The target is a DUF1840 domain-containing protein from Pseudomonadota.

Target sequence: MVTQFSCSSSSTFIVTKDLAPIIFKTIEKEALSEGIILNHEFDASLSALKKIAELDIQTDGNIPLSVRFYPLIQMINVAKSSNDKFILWKSLR

Starting antibody Fv, with heavy (HC) and light (LC) chains each numbered sequentially: VH: EVKLQQSGAELVKPGASVKLSCTASGFSITDSILHWVKQRPGQGLEWIGRIYAKKGSTKYDPKFQGKATITVDMYSNIAYLRLTSLTSEDTAVYYCGRILFVSGLDLWGAGTTVTVSS VL: DIELTQSPSSVPVTLGESVSISCRSSTSLSFGNGSSLLYWFLQRPGQSPQLLIYYISERASGVSDRFSGSGSGTDFTLRISRVEAGDFGVYYCLQKLRNPSTFGSGTKLEIK

In silico complex, binder last:
């Protein structure tokens, strides 16, 4: 089971089942099959993701979270600069 | 004012040990990751390692395993670099830095010169 | 260890000119999700290093838009537009994809 993140100003991307719980805990969202990050939550979510990514924690295959969080960090950055209303996620399968 | 103040120059003999300090002012070292970088005279930068002060967890370049030990004293707000079994190869300037690689912010000490001479 | 080879090792530049500095990695720094952990630092004479560029192309806080980074895979470039006196010094790339983090060999930017 994978989780897809989408936003009107960015290409979608998918995260694996080992990464998704770490993301949800980091941005303080429940691990629901779908949900949103609202525009007013972008700054807090971005700050939290960056703080955890700085800790140099490694995951599957010895890949740091700074690498694995990058697509979401960039999606939020683009969404902020584009003044998008929200980012969606949805579990697939 | 936010700064990192490094200890003064060291003149030491081969085989000795030295402990360099890096004192944080204007912020707490507790939630920081501090990096140490070596630069030999006229040469480039070498990453030694880093410490996450809150957990005391370290990561080193394997070349410095057994040579360098990074520690912190969260009470005094100081990070340390201990170098052992000194040789002429250890003669260098040693920098401490708080580098936020994901956020694009950095703060550096001025460096401590270590000279190993008989 | 991942080796970063910079070229040229030294480049004389006239104030106001533009210059490009190359960093080549011994292995691909691309993870496959669009991220690469490639960074650029400047060390001015007698000073501590200063972060210029993170994540290949993002400017660090307070860094002029005259600095731009680009590249992918094994080949990366730092471009400096309209060189100013404060830009002279040695430029280093750094990778953080694999432990140990490694700096490039350095490129000295000096007055022509």

Every structure here is modeled, so read each binding effect as a prediction rather than a measurement.

## Mutant 1

HC L100 rests against target E54, LC L37 against target V67, and LC E58 grazes target Q74. Do HC L100K, LC L37A and LC E58D damage the starting interface?

No, binding likely benefits, and this mutant becomes the reference, the design to build on and beat. LC D58 hydrogen-bonds to target Y70 and Q74, HC K100 keeps its predecessor's contact, and LC A37 nearly loses target V67. LC N33 also reaches target F13 and I14. The new hydrogen bonds may help, but no swap can be credited individually.

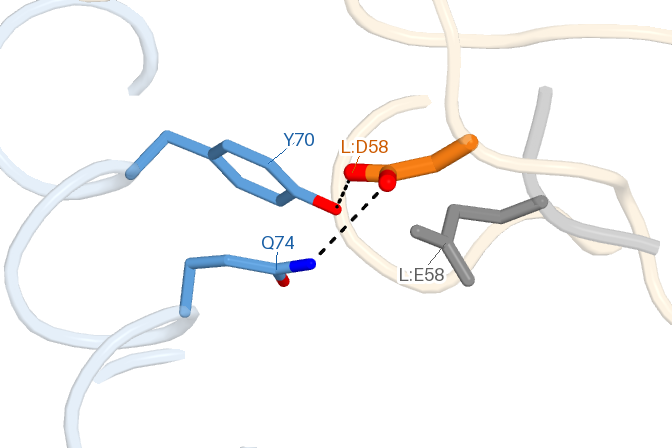
LC E58D beside target Y70 and Q74, with the old side chain gray, the new one orange and target residues blue. Here and below, any dashes link polar atoms that lie close in one sampled model; the description keeps to bonds found in a majority of the models.

## Mutant 2

LC Y55 hydrogen-bonds to target S66 and lies against target Y70. Does LC Y55I do anything to binding?

Yes, it greatly weakens predicted binding. Isoleucine still touches target Y70, but has no hydroxyl to bond with S66 and no aromatic ring, which probably explains the loss.

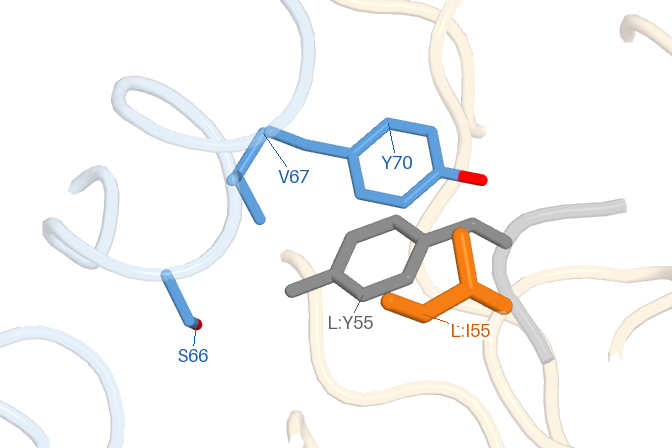
LC Y55I beside target S66, V67 and Y70.

## Mutant 3

LC F31 covers target I63, V67 and R68. LC G34 brushes target V67 and P71, and LC R98 brushes target G61 and I63. Do LC F31M, G34Y and R98S improve affinity over the reference?

No, predicted affinity is poorer. LC Y34 contacts target V67 and hydrogen-bonds to R68, but LC M31 keeps only target I63, and LC S98 has no stable contact. Losing the broad phenylalanine ring may outweigh the gains.

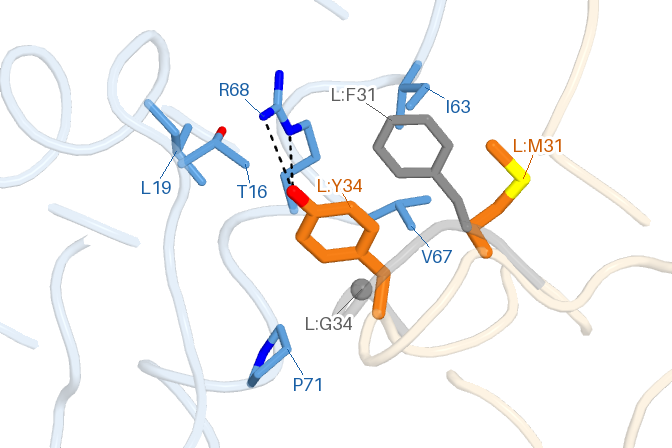
LC G34Y and F31M near target I63, V67, R68 and P71.

## Mutant 4

LC S35 touches target Y70 and shares a backbone hydrogen bond with target V67. How should LC S35G rank against the reference?

Above it in predicted binding, so the swap is kept. The backbone bond survives, while the touch on target Y70 and some other contacts disappear. The contacts do not explain the gain, though glycine might ease strain in the loop.

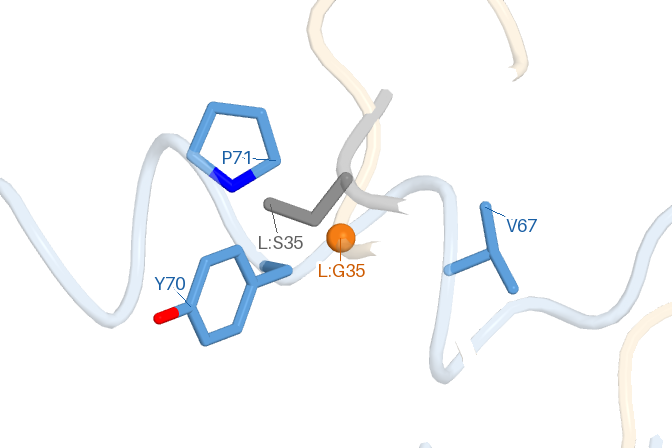
LC S35G beside target V67, Y70 and P71.

## Mutant 5

HC I33 touches target L55. HC V102 nestles among target K50, A53, E54 and S66, and LC Y55 engages target S66 and Y70. Do HC I33M, HC V102I and LC Y55Q make a stronger binder or a weaker one?

A weaker one, by prediction. Both HC positions keep their contacts, whereas LC Q55 retains target Y70 but loses the hydrogen bond to S66. That echoes mutant 2 and makes the missing tyrosine the likeliest cause.

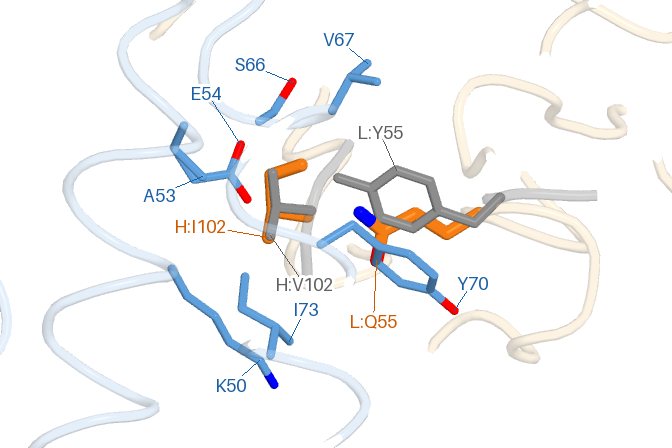
HC V102I and LC Y55Q near target K50, A53, E54, S66 and Y70.

## Mutant 6

HC Y52 leans on target L55, while HC K54 and L105 have no lasting target contact. What is the binding consequence of HC Y52S, K54R and L105F?

Reduced binding is predicted. None of the new residues holds a target contact. Serine is probably too small and polar to cover the hydrophobic target L55.

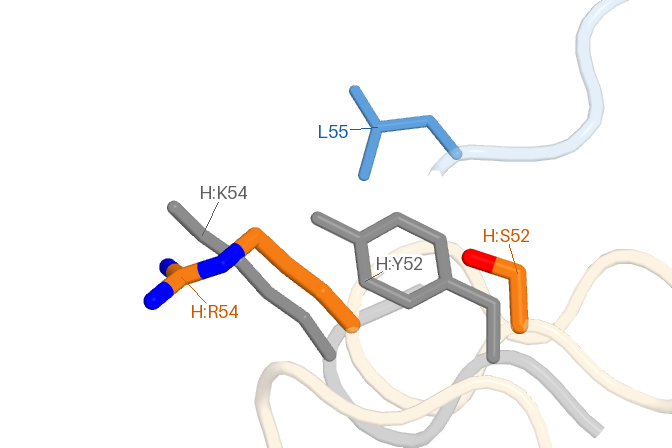
HC Y52S and K54R with target L55.

## Mutant 7

HC Y52 covers target L55, LC G34 skims target V67, Y70 and P71, and LC S101 has no stable contact. Do HC Y52S, LC G34S and LC S101N harm the interface?

Yes, binding likely suffers badly. HC S52 lets go of target L55, LC S34 makes only glancing contacts, and LC N101 adds none. LC F31 and G35 also lose target V67. The missing HC tyrosine is again a suspect.

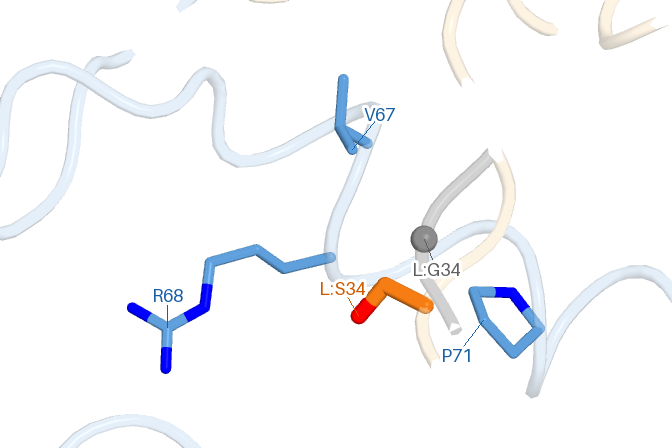
LC G34S beside target V67, R68 and P71.

## Mutant 8

HC I99 grazes target E54, and HC Y52 and LC G34 start as in mutant 7. Do HC Y52S, HC I99L and LC G34S affect binding at all?

Yes, they are expected to weaken it. HC S52 hardly reaches target L55, and HC L99 still grazes target E54. LC S34 settles against target V67 and R68 as LC F31 loses V67, an exchange that apparently cannot offset the HC swaps.

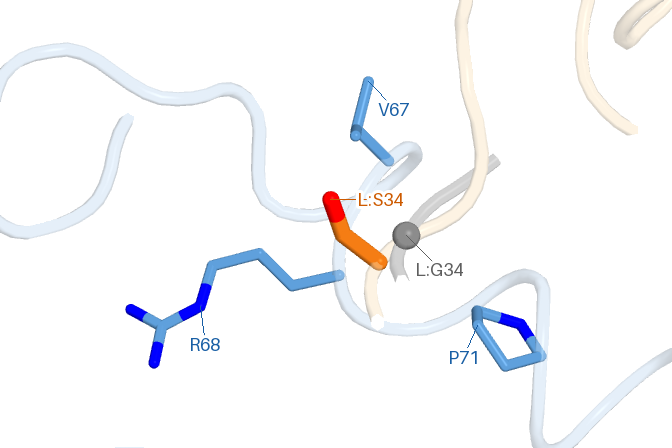
LC G34S with target V67, R68 and P71.

## Mutant 9

HC V102 sits among target K50, A53, E54 and S66. LC Y55 engages target S66 and Y70, and LC K96 forms a salt bridge with target D56. Do HC V102D, LC Y55Q and LC K96H give better affinity?

No, computed affinity is far poorer. The complex cannot be modeled reliably, so its contacts are unknown. Plausibly, aspartate is repelled by target E54, glutamine cannot replace the ring, and a mostly neutral histidine forfeits the salt bridge.

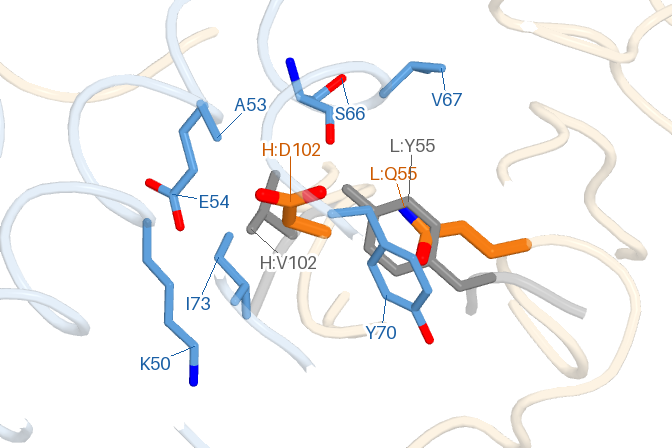
HC V102D and LC Y55Q with target K50, A53, E54, S66 and Y70.

## Mutant 10

HC L34 and L105 lack stable target contacts, and LC G34 skims target V67, Y70 and P71. Where does a mutant with HC L34I, HC L105F and LC G34S rank?

Above the reference in predicted binding, and all three swaps carry forward. Only LC S34 meets the target, faintly, at Y70 and P71. Elsewhere, HC K59 gains target Q58 and LC S36 gains target Y70, while LC G35 loses its backbone bond to target V67. The benefit may be indirect, through repositioned loops.

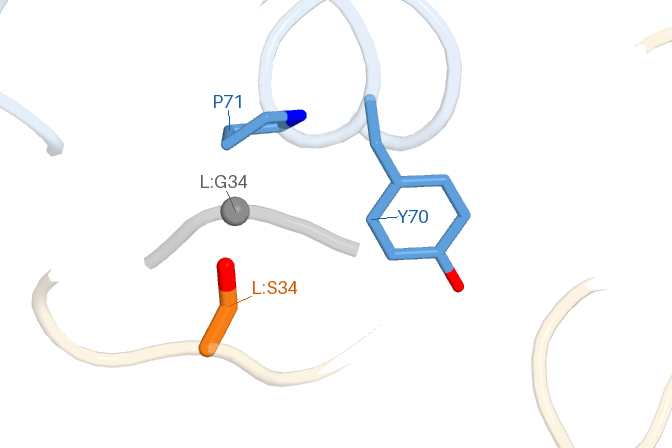
LC G34S near target Y70 and P71, with the old binder overlaid on the new pose.

## Mutant 11

LC K96 pairs with the negative charge of target D56. Is the LC K96G mutant a stronger binder than the reference, or a weaker one?

A weaker one, as modeled. Glycine only brushes target P64 and V67, and HC F101 and S103 lose their backbone bonds to target E54. The lost salt bridge probably both attracts the target and helps position it.

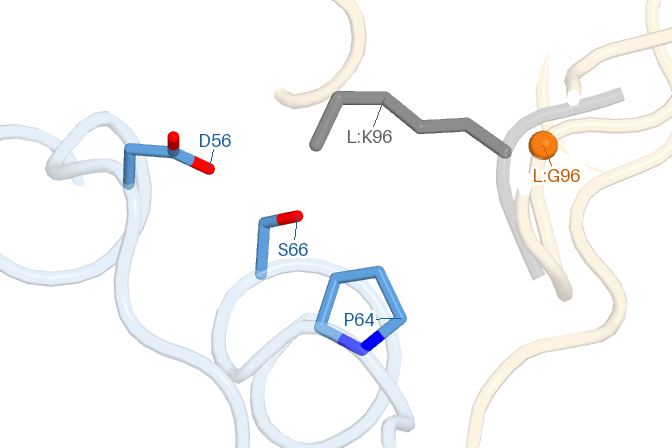
LC K96G beside target D56, P64 and S66.

## Mutant 12

HC Y52 rests on target L55, HC I99 grazes target E54, and HC K54 has no lasting contact. What do HC Y52S, K54R and I99L mean for binding?

Sharply reduced binding is predicted. HC S52 loses target L55, and the other swaps add no contacts. Uncovering that leucine likely contributes, though the swaps' effects cannot be separated here.

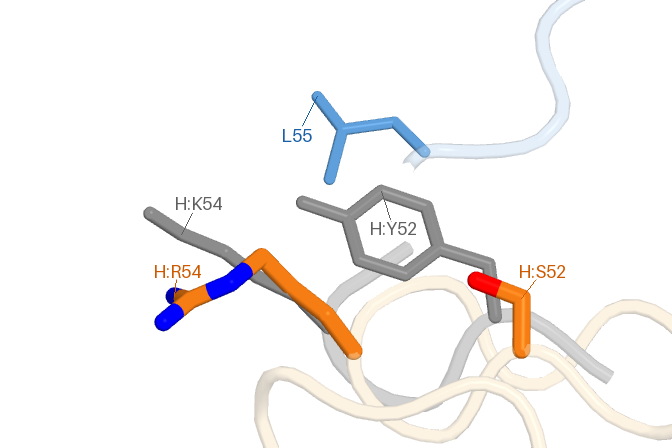
HC Y52S and K54R with target L55.

## Mutant 13

HC T58 has no stable contact, while HC Y52 and I99 start as in mutant 12. Do HC Y52S, T58V and I99L damage the interface?

Yes, binding likely suffers greatly. HC S52 scarcely meets target L55, HC V58 adds no contact, and HC L99 still grazes target E54. Every mutant carrying HC Y52S has fallen behind, suggesting the ring matters, although that swap is never made alone.

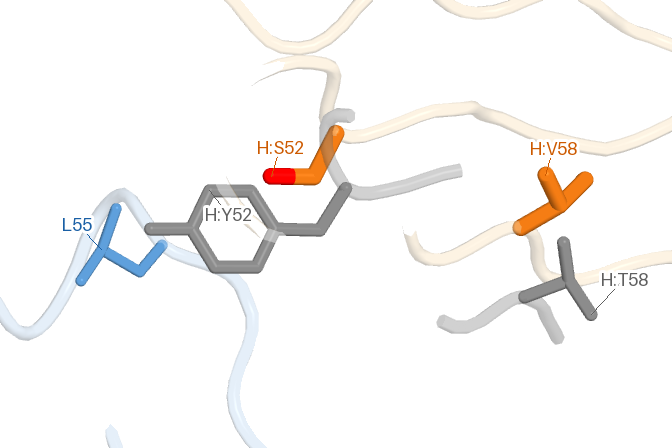
HC Y52S and T58V with target L55.

## Mutant 14

HC I33 touches target L55, HC R50 forms a salt bridge with target D56, and HC V102 contacts target K50, A53, E54 and S66. Do HC I33V, R50Y and V102A change binding?

Yes, predicted binding is much weaker. HC V33 only skims the target. HC Y50 still bonds to the backbone of target D56 but loses the salt bridge, and HC A102 keeps only target K50 and a backbone bond to E54. Lost charge pairing and looser packing may both contribute.

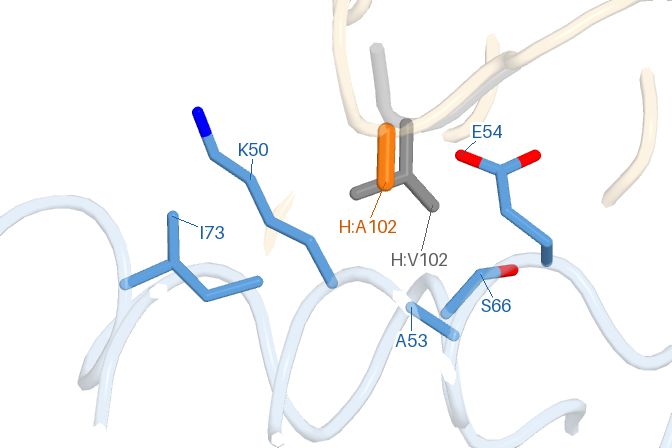
HC V102A among target K50, A53, E54, S66 and I73.

## Mutant 15

HC S57 and T58 have no lasting target contact, and LC K96 pairs with target D56. Do HC S57D, HC T58V and LC K96G raise affinity?

No, expected affinity is far poorer. The salt bridge disappears, and LC F31 loses target V67 and R68. The drop exceeds that of LC K96G alone, so the HC swaps, which gain no contacts, may do indirect harm.

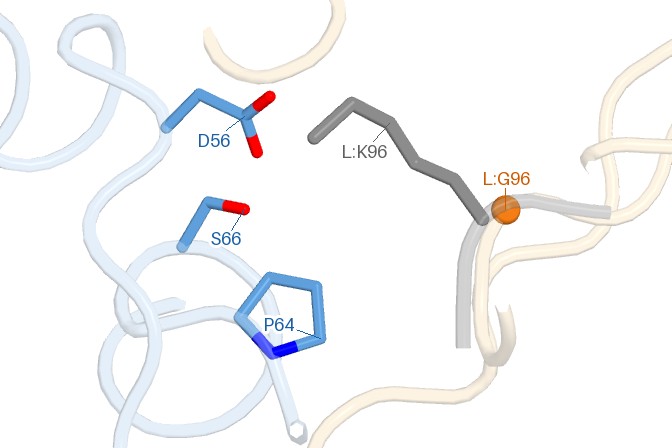
LC K96G near target D56, P64 and S66.

## Mutant 16

HC I99 lightly touches target E54. How does HC I99L rank against the reference?

Below it in predicted binding. Leucine makes the same faint contact, and LC S36 loses target Y70. Direct contacts explain little, but isoleucine's branching close to the backbone may help shape CDR-H3.

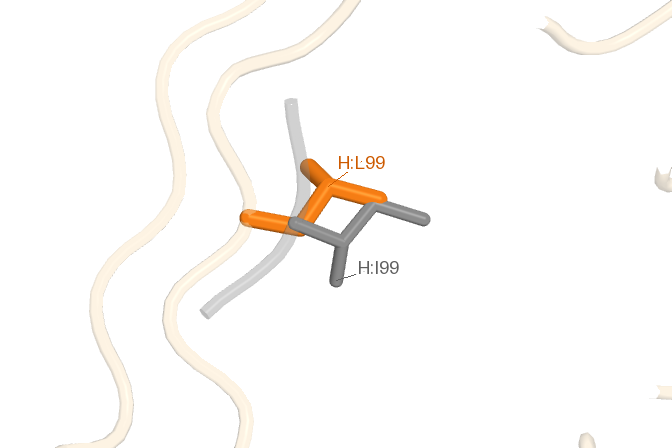
HC I99L, with no target residue close enough to draw.

## What this target wants

Mutant 10 is the best design overall, with far better predicted binding than the start and a moderately confident interface. It carries HC L34I, L100K and L105F, plus LC G34S, S35G, L37A and E58D.

Final sequence: VH: EVKLQQSGAELVKPGASVKLSCTASGFSITDSIIHWVKQRPGQGLEWIGRIYAKKGSTKYDPKFQGKATITVDMYSNIAYLRLTSLTSEDTAVYYCGRIKFVSGFDLWGAGTTVTVSS VL: DIELTQSPSSVPVTLGESVSISCRSSTSLSFGNSGSALYWFLQRPGQSPQLLIYYISDRASGVSDRFSGSGSGTDFTLRISRVEAGDFGVYYCLQKLRNPSTFGSGTKLEIK

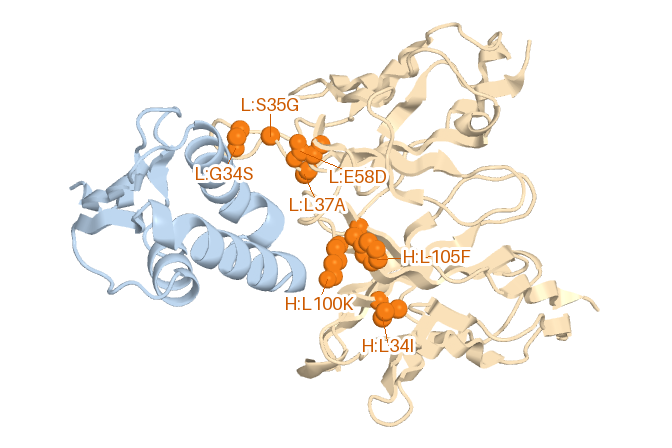
The final complex, with the target pale blue, the binder pale orange and side chains changed from the start as orange spheres.

The predictions favor positive charges at HC R50 and LC K96 facing target D56, and hydrophobic cover for target L55 from HC I33 and the ring of HC Y52. The backbone of HC F101, V102 and S103 hydrogen-bonds to target E54, with the compact, nonpolar valine fitting among target K50, A53 and S66. LC F31 and L97 supply hydrophobic surface for target I63 and V67, while LC Y55 offers a ring to target Y70 and a hydroxyl to S66.

They also favor small residues at LC 34 and 35, and the combination of lysine at HC 100, alanine at LC 37 and aspartate at LC 58. Single swaps argue directly against LC Y55I, LC K96G and HC I99L. Combined swaps suggest, less certainly, avoiding serine at HC 52, a smaller or acidic residue at HC 102, and the loss of HC R50 or LC F31.